Scientist: An arginine on a loop marks the site on our target, the LPS export ABC transporter periplasmic protein LptC from Spirochaetia.

The target sequence is: MIRWYVVGFLKQSKFPIPGLFTLLLTLLSCGFYNPEVSGQGPVFRPEVDMIGNFRGRRIVYDRNDSIIETAVIDRSCELKDGPVVDCRLDILYERIQDRVVLNRSYALEYREALDASLHLTSEREDLKGKIHGAAFHLTGEGEVPGSEEKVNQEIRFIALSDGEALETILYSYLGFRSGKSVTFWRRVGE

The starting minibinder, 63 residues long, is: SEARKEAKELLKELVKEDLDVASYYVMKFLLIMSKSPKLDERLEELAKEVKKAIKEAKKRNAQ

Predicted starting complex, target first:
Amino acid sequence: MIRWYVVGFLKQSKFPIPGLFTLLLTLLSCGFYNPEVSGQGPVFRPEVDMIGNFRGRRIVYDRNDSIIETAVIDRSCELKDGPVVDCRLDILYERIQDRVVLNRSYALEYREALDASLHLTSEREDLKGKIHGAAFHLTGEGEVPGSEEKVNQEIRFIALSDGEALETILYSYLGFRSGKSVTFWRRVGE
Amino acid sequence: SEARKEAKELLKELVKEDLDVASYYVMKFLLIMSKSPKLDERLEELAKEVKKAIKEAKKRNAQ
């Protein structure tokens, strides 16, 4: 009964003093809800959900959303002891017509059932972070090839549905946020 | 390589003049550095573009 009045009152687009009080009570009840784990889908399990073959389509942007490059990526992942998810990425950059092979490892450590850490390494990358519901968030550094210089990276990976995901990578170099890439992943057959 | 060092120094200069223009060329530099064939040739070409961008940015910023 009270929920009906609160919902209807908010849809009237105005918040008189009584409506503001009702909104505050609603916000208080949300205090038992963890917004970082509020996803309604299953918790992302890299050791299950990342295994197999995926096709990625990537767009690389500068900070003003100008398109620098596009890529098609084939990702193949298998589970190893540890647990570790070992992935091979075959990246075709379409504008420069250049192909890159990158081998990544995602080392997974559960402290508790919903408290999992993830450590991404490759020959150039070292990023760490956590899994939050259907998503993971990693931060760390990559190397500029042929240099000991570092590019700061922040990866947000969000599972959207079975076999589909959105991955955003934010890059910082030379003292500023220089750009980003966005990749849409989908599971494909063998 | 000398081309890589030159391009990086020019990018640092462009960053001081115009971050928005610099972001475009920094991202191109990072892509070229991902072991592209003809690395030096591509870096020399990038350096020429960045020199032009610096000149144009300084002209816009002239006070």

How do they meet?

Colleague: Every structure and outcome here comes from calculation, not measurement. The binder's second helix lies across the target's strands, with its Asp20 paired to that arginine, Arg63, and its Val26, Phe29 and Leu30 gathered around target Tyr173. Each design is made from the best so far, the parent sequence, and compared with it.

Scientist: What does D20Q+S23V+L30Y do? Binder Asp20 has that salt bridge, Ser23 hydrogen-bonds to the target's Arg63 backbone, and Leu30 rests on target Val151 and Tyr173.

Colleague: It brings a large predicted loss, with no reliable placement of the binder. Removing a charge, losing a hydroxyl or crowding in a ring could each be responsible.

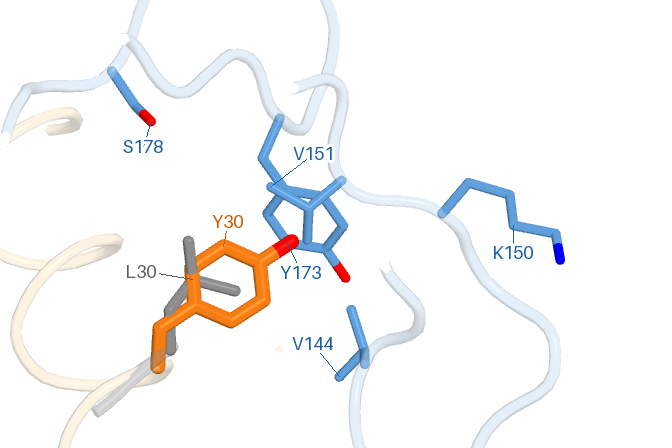
L30Y, overlaid on the earlier pose near target Val151 and Tyr173, with the old side chain gray, the new one orange and target residues blue. Each close-up shows one of several predicted models, with close polar atoms joined by dashes; the text follows the consensus of the predictions, so the two can differ.

Scientist: And E44K? Binder Glu44, in the third helix, has no lasting target contact.

Colleague: The prediction is essentially unchanged, so the parent sequence stays. Lysine finds no steady partner either, probably explaining why the charge reversal matters little.

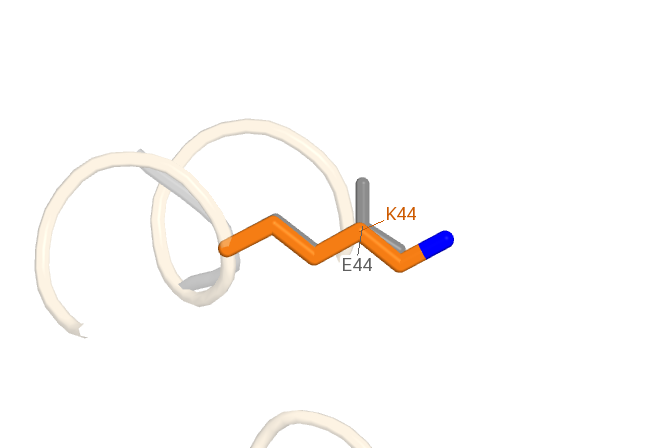
E44K, with no target residue close enough to draw.

Scientist: How about R4S+L19E+A57V? Binder Arg4, in the first helix, grazes target Gly146 and Ser147; Leu19, in the second, lies against target Arg63 and Phe176; Ala57, in the third, has no steady contact.

Colleague: That is a predicted gain, and it becomes the parent sequence. Binder Glu19 forms a salt bridge with target Arg63 while still touching Phe176, whereas Ser4 and Val57 make no stable contact. The bridge is a tempting explanation, but three substitutions arrive together.

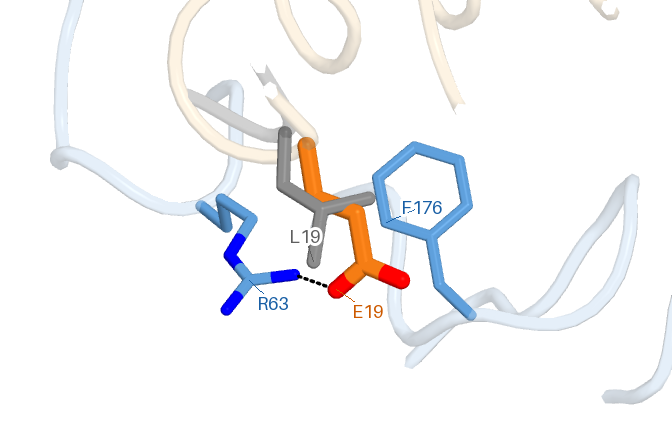
L19E beside target Arg63 and Phe176.

Scientist: Then what does E19L do, giving up that bridge?

Colleague: It is computed to be neutral, so Glu19 stays. Leucine again lies against target Arg63 and Phe176, and binder Tyr24 loses touch with target Asp62. The bridge appears dispensable, leaving the earlier gain unexplained by the contacts.

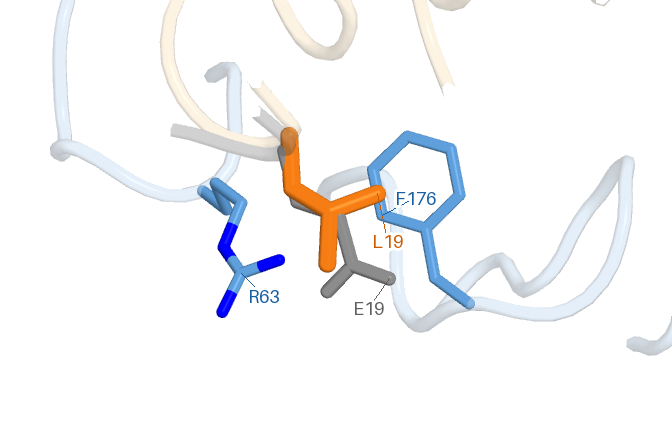
E19L beside target Arg63 and Phe176.

Scientist: What about E19D+M27I? Binder Glu19 pairs with target Arg63, while Met27, in the second helix, reaches target Asp62, Tyr171, Ser178 and Gly179.

Colleague: The pair is disfavored by the calculation and dropped. Aspartate keeps the bridge. Isoleucine touches target Ile68, Ser178 and Gly179 but misses Asp62 and Tyr171, and binder Val26 leaves target Ser178. A shorter, branched side chain may lack methionine's reach, though neither substitution is isolated.

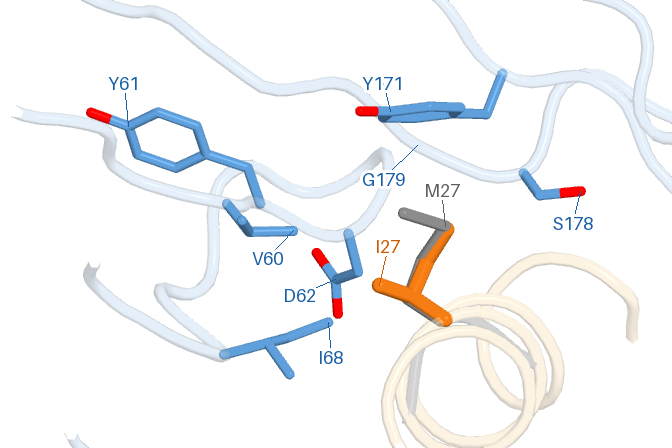
M27I among target Asp62, Ile68, Tyr171, Ser178 and Gly179.

Scientist: And K8I? Binder Lys8, in the first helix, makes a salt bridge with target Glu149.

Colleague: There is no appreciable predicted change, and lysine stays. Isoleucine meets target Ser147. Elsewhere, binder Phe29 gains target Val144 and binder Lys35 gains target Ile96 and Asp98, while binder Arg42 loses a hydrogen bond. The new packing may offset the lost polar contacts.

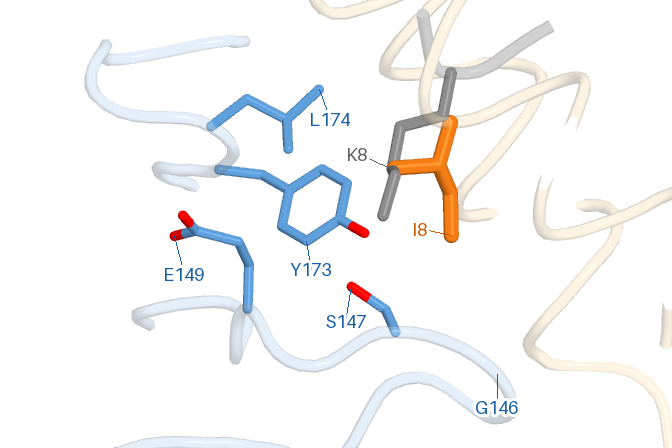
K8I near target Ser147, Glu149 and Tyr173.

Scientist: How does K8Y+M27R+P37H fare? Binder Lys8 pairs with target Glu149, Met27 spans the strands to target Tyr171, and Pro37, in a loop, touches target Asp98.

Colleague: It is computed to be strongly unfavorable, and no dependable pose emerges. Placing arginine's charge in methionine's close packing could be costly, but the other substitutions may contribute.

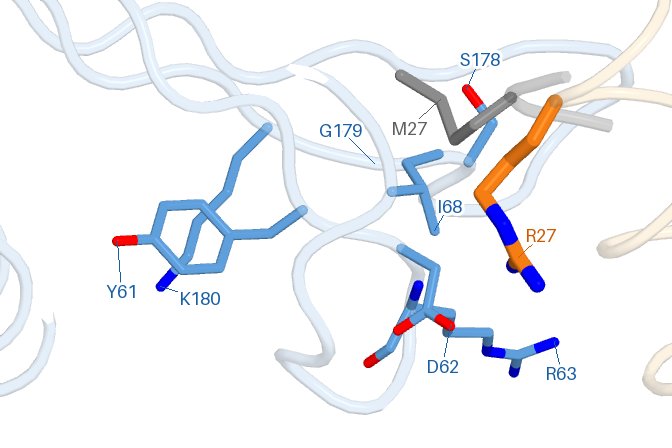
M27R near target Asp62, Arg63, Ile68 and Ser178.

Scientist: And K8R+M27T+R42M? Besides those same Lys8 and Met27 contacts, this involves binder Arg42, in the third helix, which hydrogen-bonds to the backbone of target Ile96.

Colleague: The predicted loss is large. Binder Arg8 preserves the salt bridge, and Met42 touches target Ile96 without the hydrogen bond. Threonine meets target Ile68 and bonds to the Ser178 backbone, but gives up Asp62, Tyr171 and Gly179. Binder Ser23 and Tyr24 also shed packing. A poorly filled interface is plausible, though the blame cannot be divided.

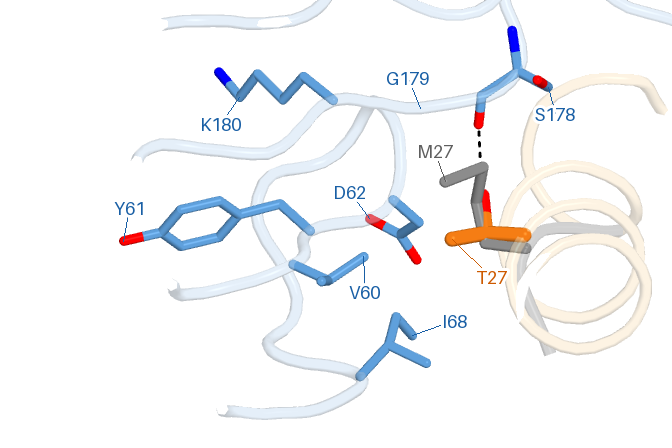
M27T near target Asp62, Ile68, Ser178 and Gly179.

Scientist: What about M27N alone, replacing the side chain that lies on target Asp62, Tyr171, Ser178 and Gly179?

Colleague: The calculation strongly disfavors it. Like threonine, asparagine touches target Ile68 and bonds to the Ser178 backbone, while binder Ser23, Tyr24 and Val26 each lose some packing. This isolates position 27, and suggests that a hydrogen bond cannot replace a long, flexible, nonpolar side chain here.

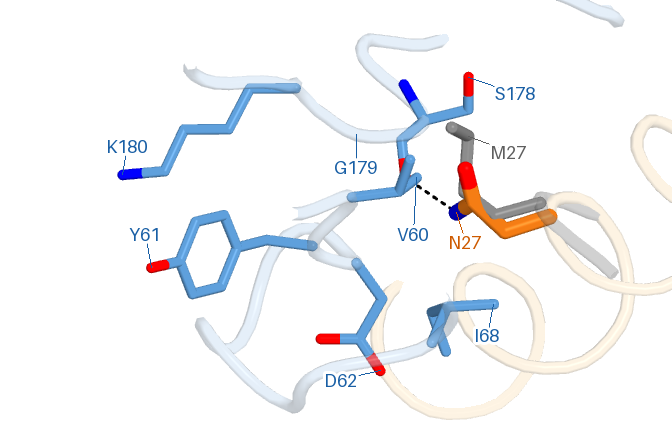
M27N near target Asp62, Ile68, Ser178 and Gly179.

Scientist: And S23M? Binder Ser23, one helical turn from Met27, sits against target Arg63, Phe176 and Ser178.

Colleague: A large predicted loss follows, with no trustworthy pose to inspect. The helix probably approaches the target too closely there to accommodate methionine.

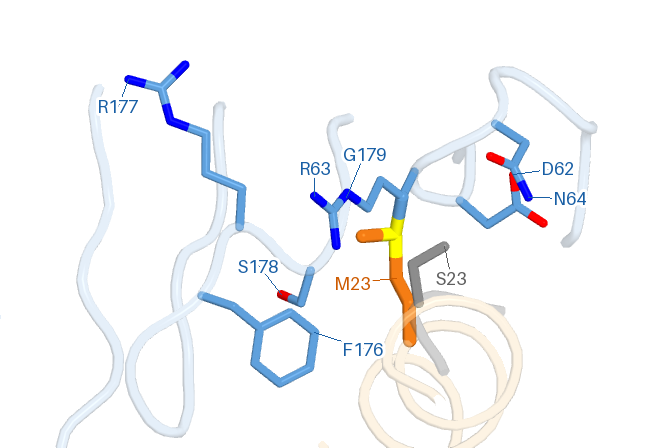
S23M beside target Arg63, Phe176 and Ser178.

Scientist: What comes of V26L+M27T+M33V? Binder Val26 lies by target Tyr173 and Phe176, Met27 reaches target Tyr171, and Met33, in the loop after the second helix, touches target Val144 and Pro145.

Colleague: This design is computed to be highly unfavorable, and its placement is uncertain. Losing Met27 is a likely cause, given the asparagine result, although the other substitutions cannot be cleared.

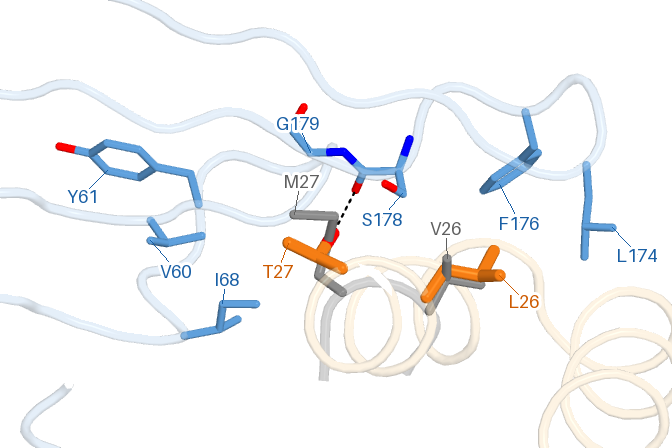
V26L+M27T near target Ile68, Phe176, Ser178 and Gly179.

Scientist: How about E19R, reversing the charge that pairs with target Arg63?

Colleague: It comes out about level in the calculation, and Glu19 remains. The new arginine sits near target Arg63 despite their like charges and still touches Phe176, while binder Lys35 gains target Ile96, Asp98 and Val100. Leucine, glutamate and arginine all offer carbon atoms to the phenylalanine ring, which may matter more than charge.

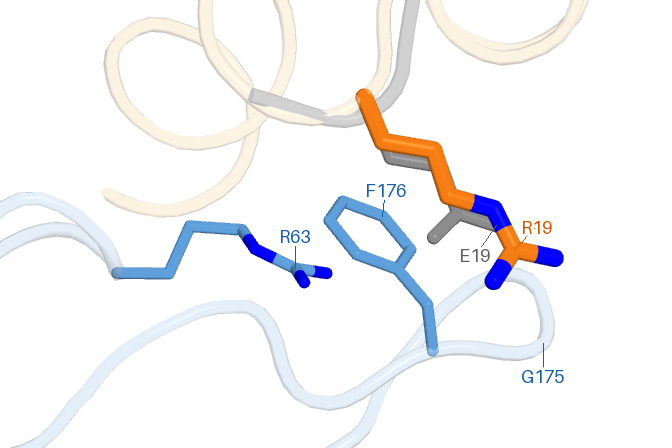
E19R beside target Arg63, Gly175 and Phe176.

Scientist: And S23R, at the serine lying against target Arg63, Phe176 and Ser178?

Colleague: It is heavily disfavored by the calculation, which finds no convincing pose. Repulsion from target Arg63 might contribute, but uncharged methionine fares similarly, so bulk is the simpler inference.

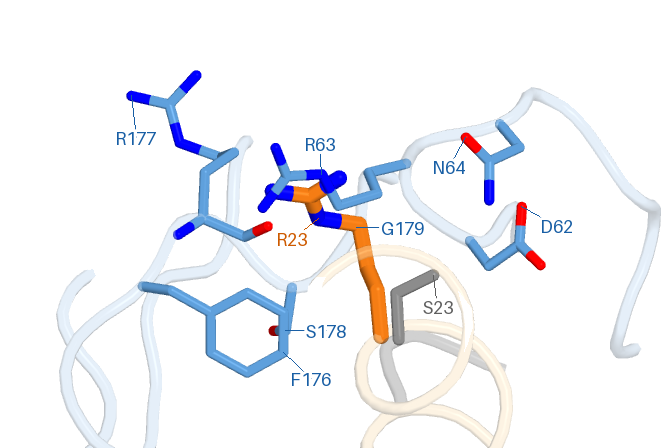
S23R, overlaid on the earlier pose near target Arg63, Phe176 and Ser178.

Scientist: What does M33P do to the loop residue touching target Val144 and Pro145?

Colleague: It is computed to be favorable and joins the parent sequence. Proline rests on a different target patch, Ile96, Asp98 and Val100. Binder Ser1 and Ser4 also gain hydrogen bonds to the backbone of target Gly146 and Pro145, respectively. Proline's ring restricts the backbone, so it may steady the loop while supplying a compact nonpolar surface.

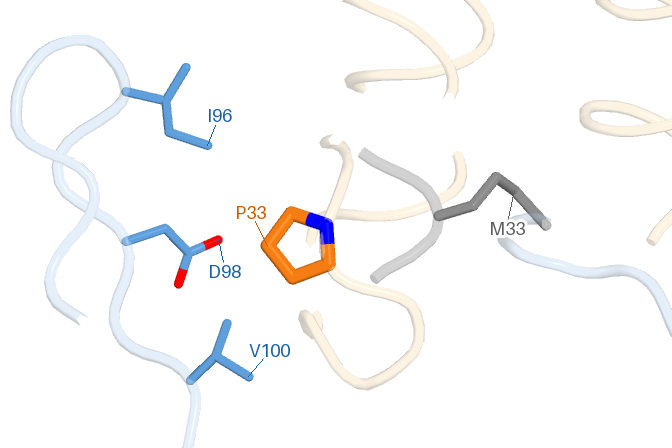
M33P, with the old binder overlaid on the new pose, beside target Ile96, Asp98 and Val100.

Scientist: And L39A+A47K, in the third helix? Binder Leu39 only brushes target Pro145 and Gly146, and Ala47 has no lasting contact.

Colleague: The calculation favors the pair, and both carry forward. Neither new side chain holds onto the target. However, binder Phe29 and Leu30 now reach target Glu149, and binder Ser34 forms a backbone hydrogen bond with target Gly146, as the recent Ser1 and Ser4 contacts disappear. Trimming leucine may let the loop settle differently, but neither substitution can be credited alone.

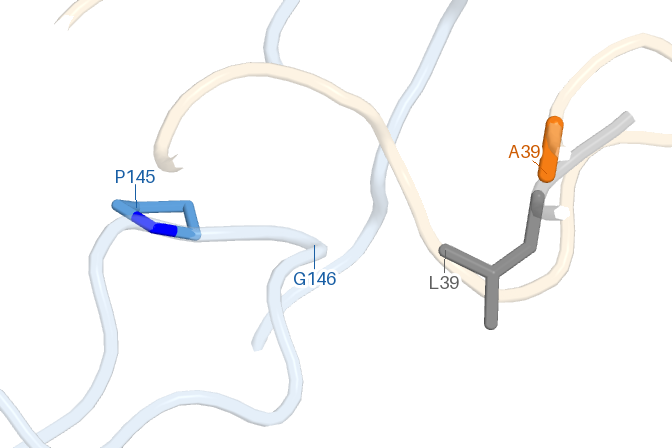
L39A near target Pro145 and Gly146.

Scientist: What about A3L+E44K+E45K? None of these positions, in the first and third helices, steadily touches the target.

Colleague: The computed result is much the same, and the parent sequence stands. Binder Ser23 trades packing on target Ser178 for a hydrogen bond to its backbone. The new side chains remain unengaged, which probably explains the indifference.

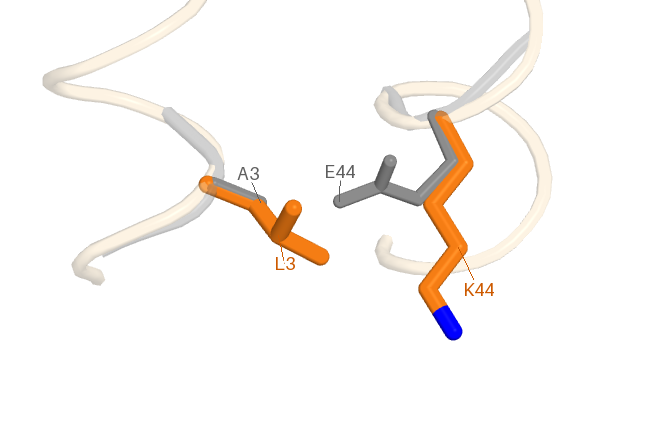
A3L+E44K, with no target residue near enough to draw.

Scientist: And S4R? Binder Ser4 now just grazes target Glu149.

Colleague: Neither gain nor loss is predicted, so serine stays. Arginine forms a salt bridge with target Glu149, while binder Ser23 loses packing on target Phe176 and Ser178. These may cancel, or the bridge may barely repay the cost of taking its charges out of water.

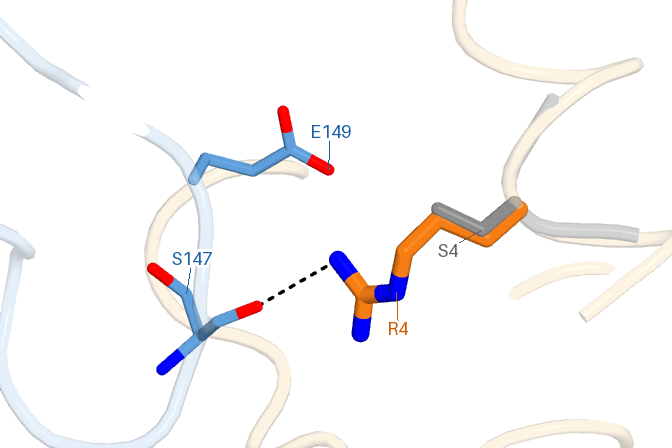
S4R near target Ser147 and Glu149.

Scientist: How does D20S+Y24M+K28R fare in the second helix? Binder Asp20 engages target Arg63 and Asn64, Tyr24 leans on target Ile68, and Lys28 only skims it.

Colleague: It is computed to be roughly neutral and is not kept. Serine loses the salt bridge but hydrogen-bonds to target Asn64, methionine covers target Asp62 and Ile68, and arginine remains marginal. The replacements may simply offer comparable contacts.

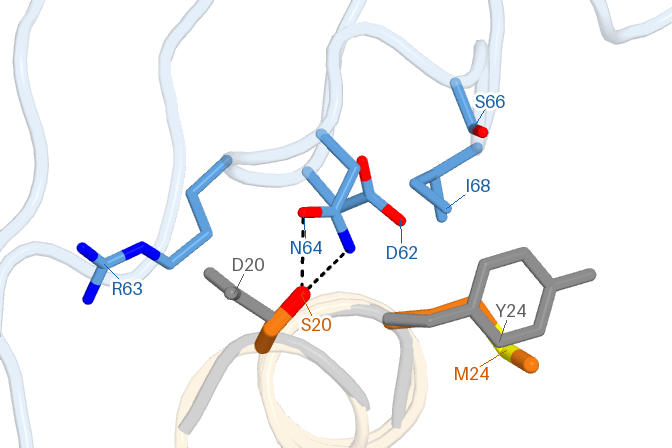
D20S+Y24M near target Asp62, Arg63, Asn64 and Ile68.

Scientist: Which design is best overall?

Colleague: The one carrying R4S+L19E+M33P+L39A+A47K+A57V, a large predicted gain over the start, with a confidently modelled interface.

Its sequence is: SEASKEAKELLKELVKEDEDVASYYVMKFLLIPSKSPKADERLEELKKEVKKAIKEVKKRNAQ

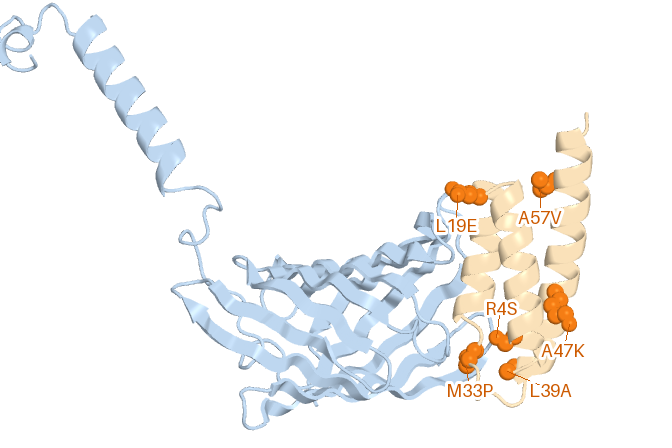
The whole final complex, with the target pale blue, the binder pale orange and side chains that differ from the start as orange spheres.

Scientist: So what does this target want from a binder?

Colleague: The predictions favor a helix fitted closely to the strands, with a small serine at binder position 23 and a long, nonpolar methionine at 27 reaching target Tyr171. Around them, hydrophobic Val26, Phe29 and Leu30 cover target Tyr173, and binder Leu31 meets target Ile68 and Tyr93, though none of these is varied alone. In the following loop, the calculation favors proline at 33, against target Ile96 and Val100, and beyond it Ala39 together with Lys47.

Salt bridges from binder positions 8, 19 and 20 appear replaceable, and adding one at 4 brings no predicted gain. What the predictions argue against is bulk at 23 and shorter, polar or charged replacements at 27, even when they offer a new hydrogen bond.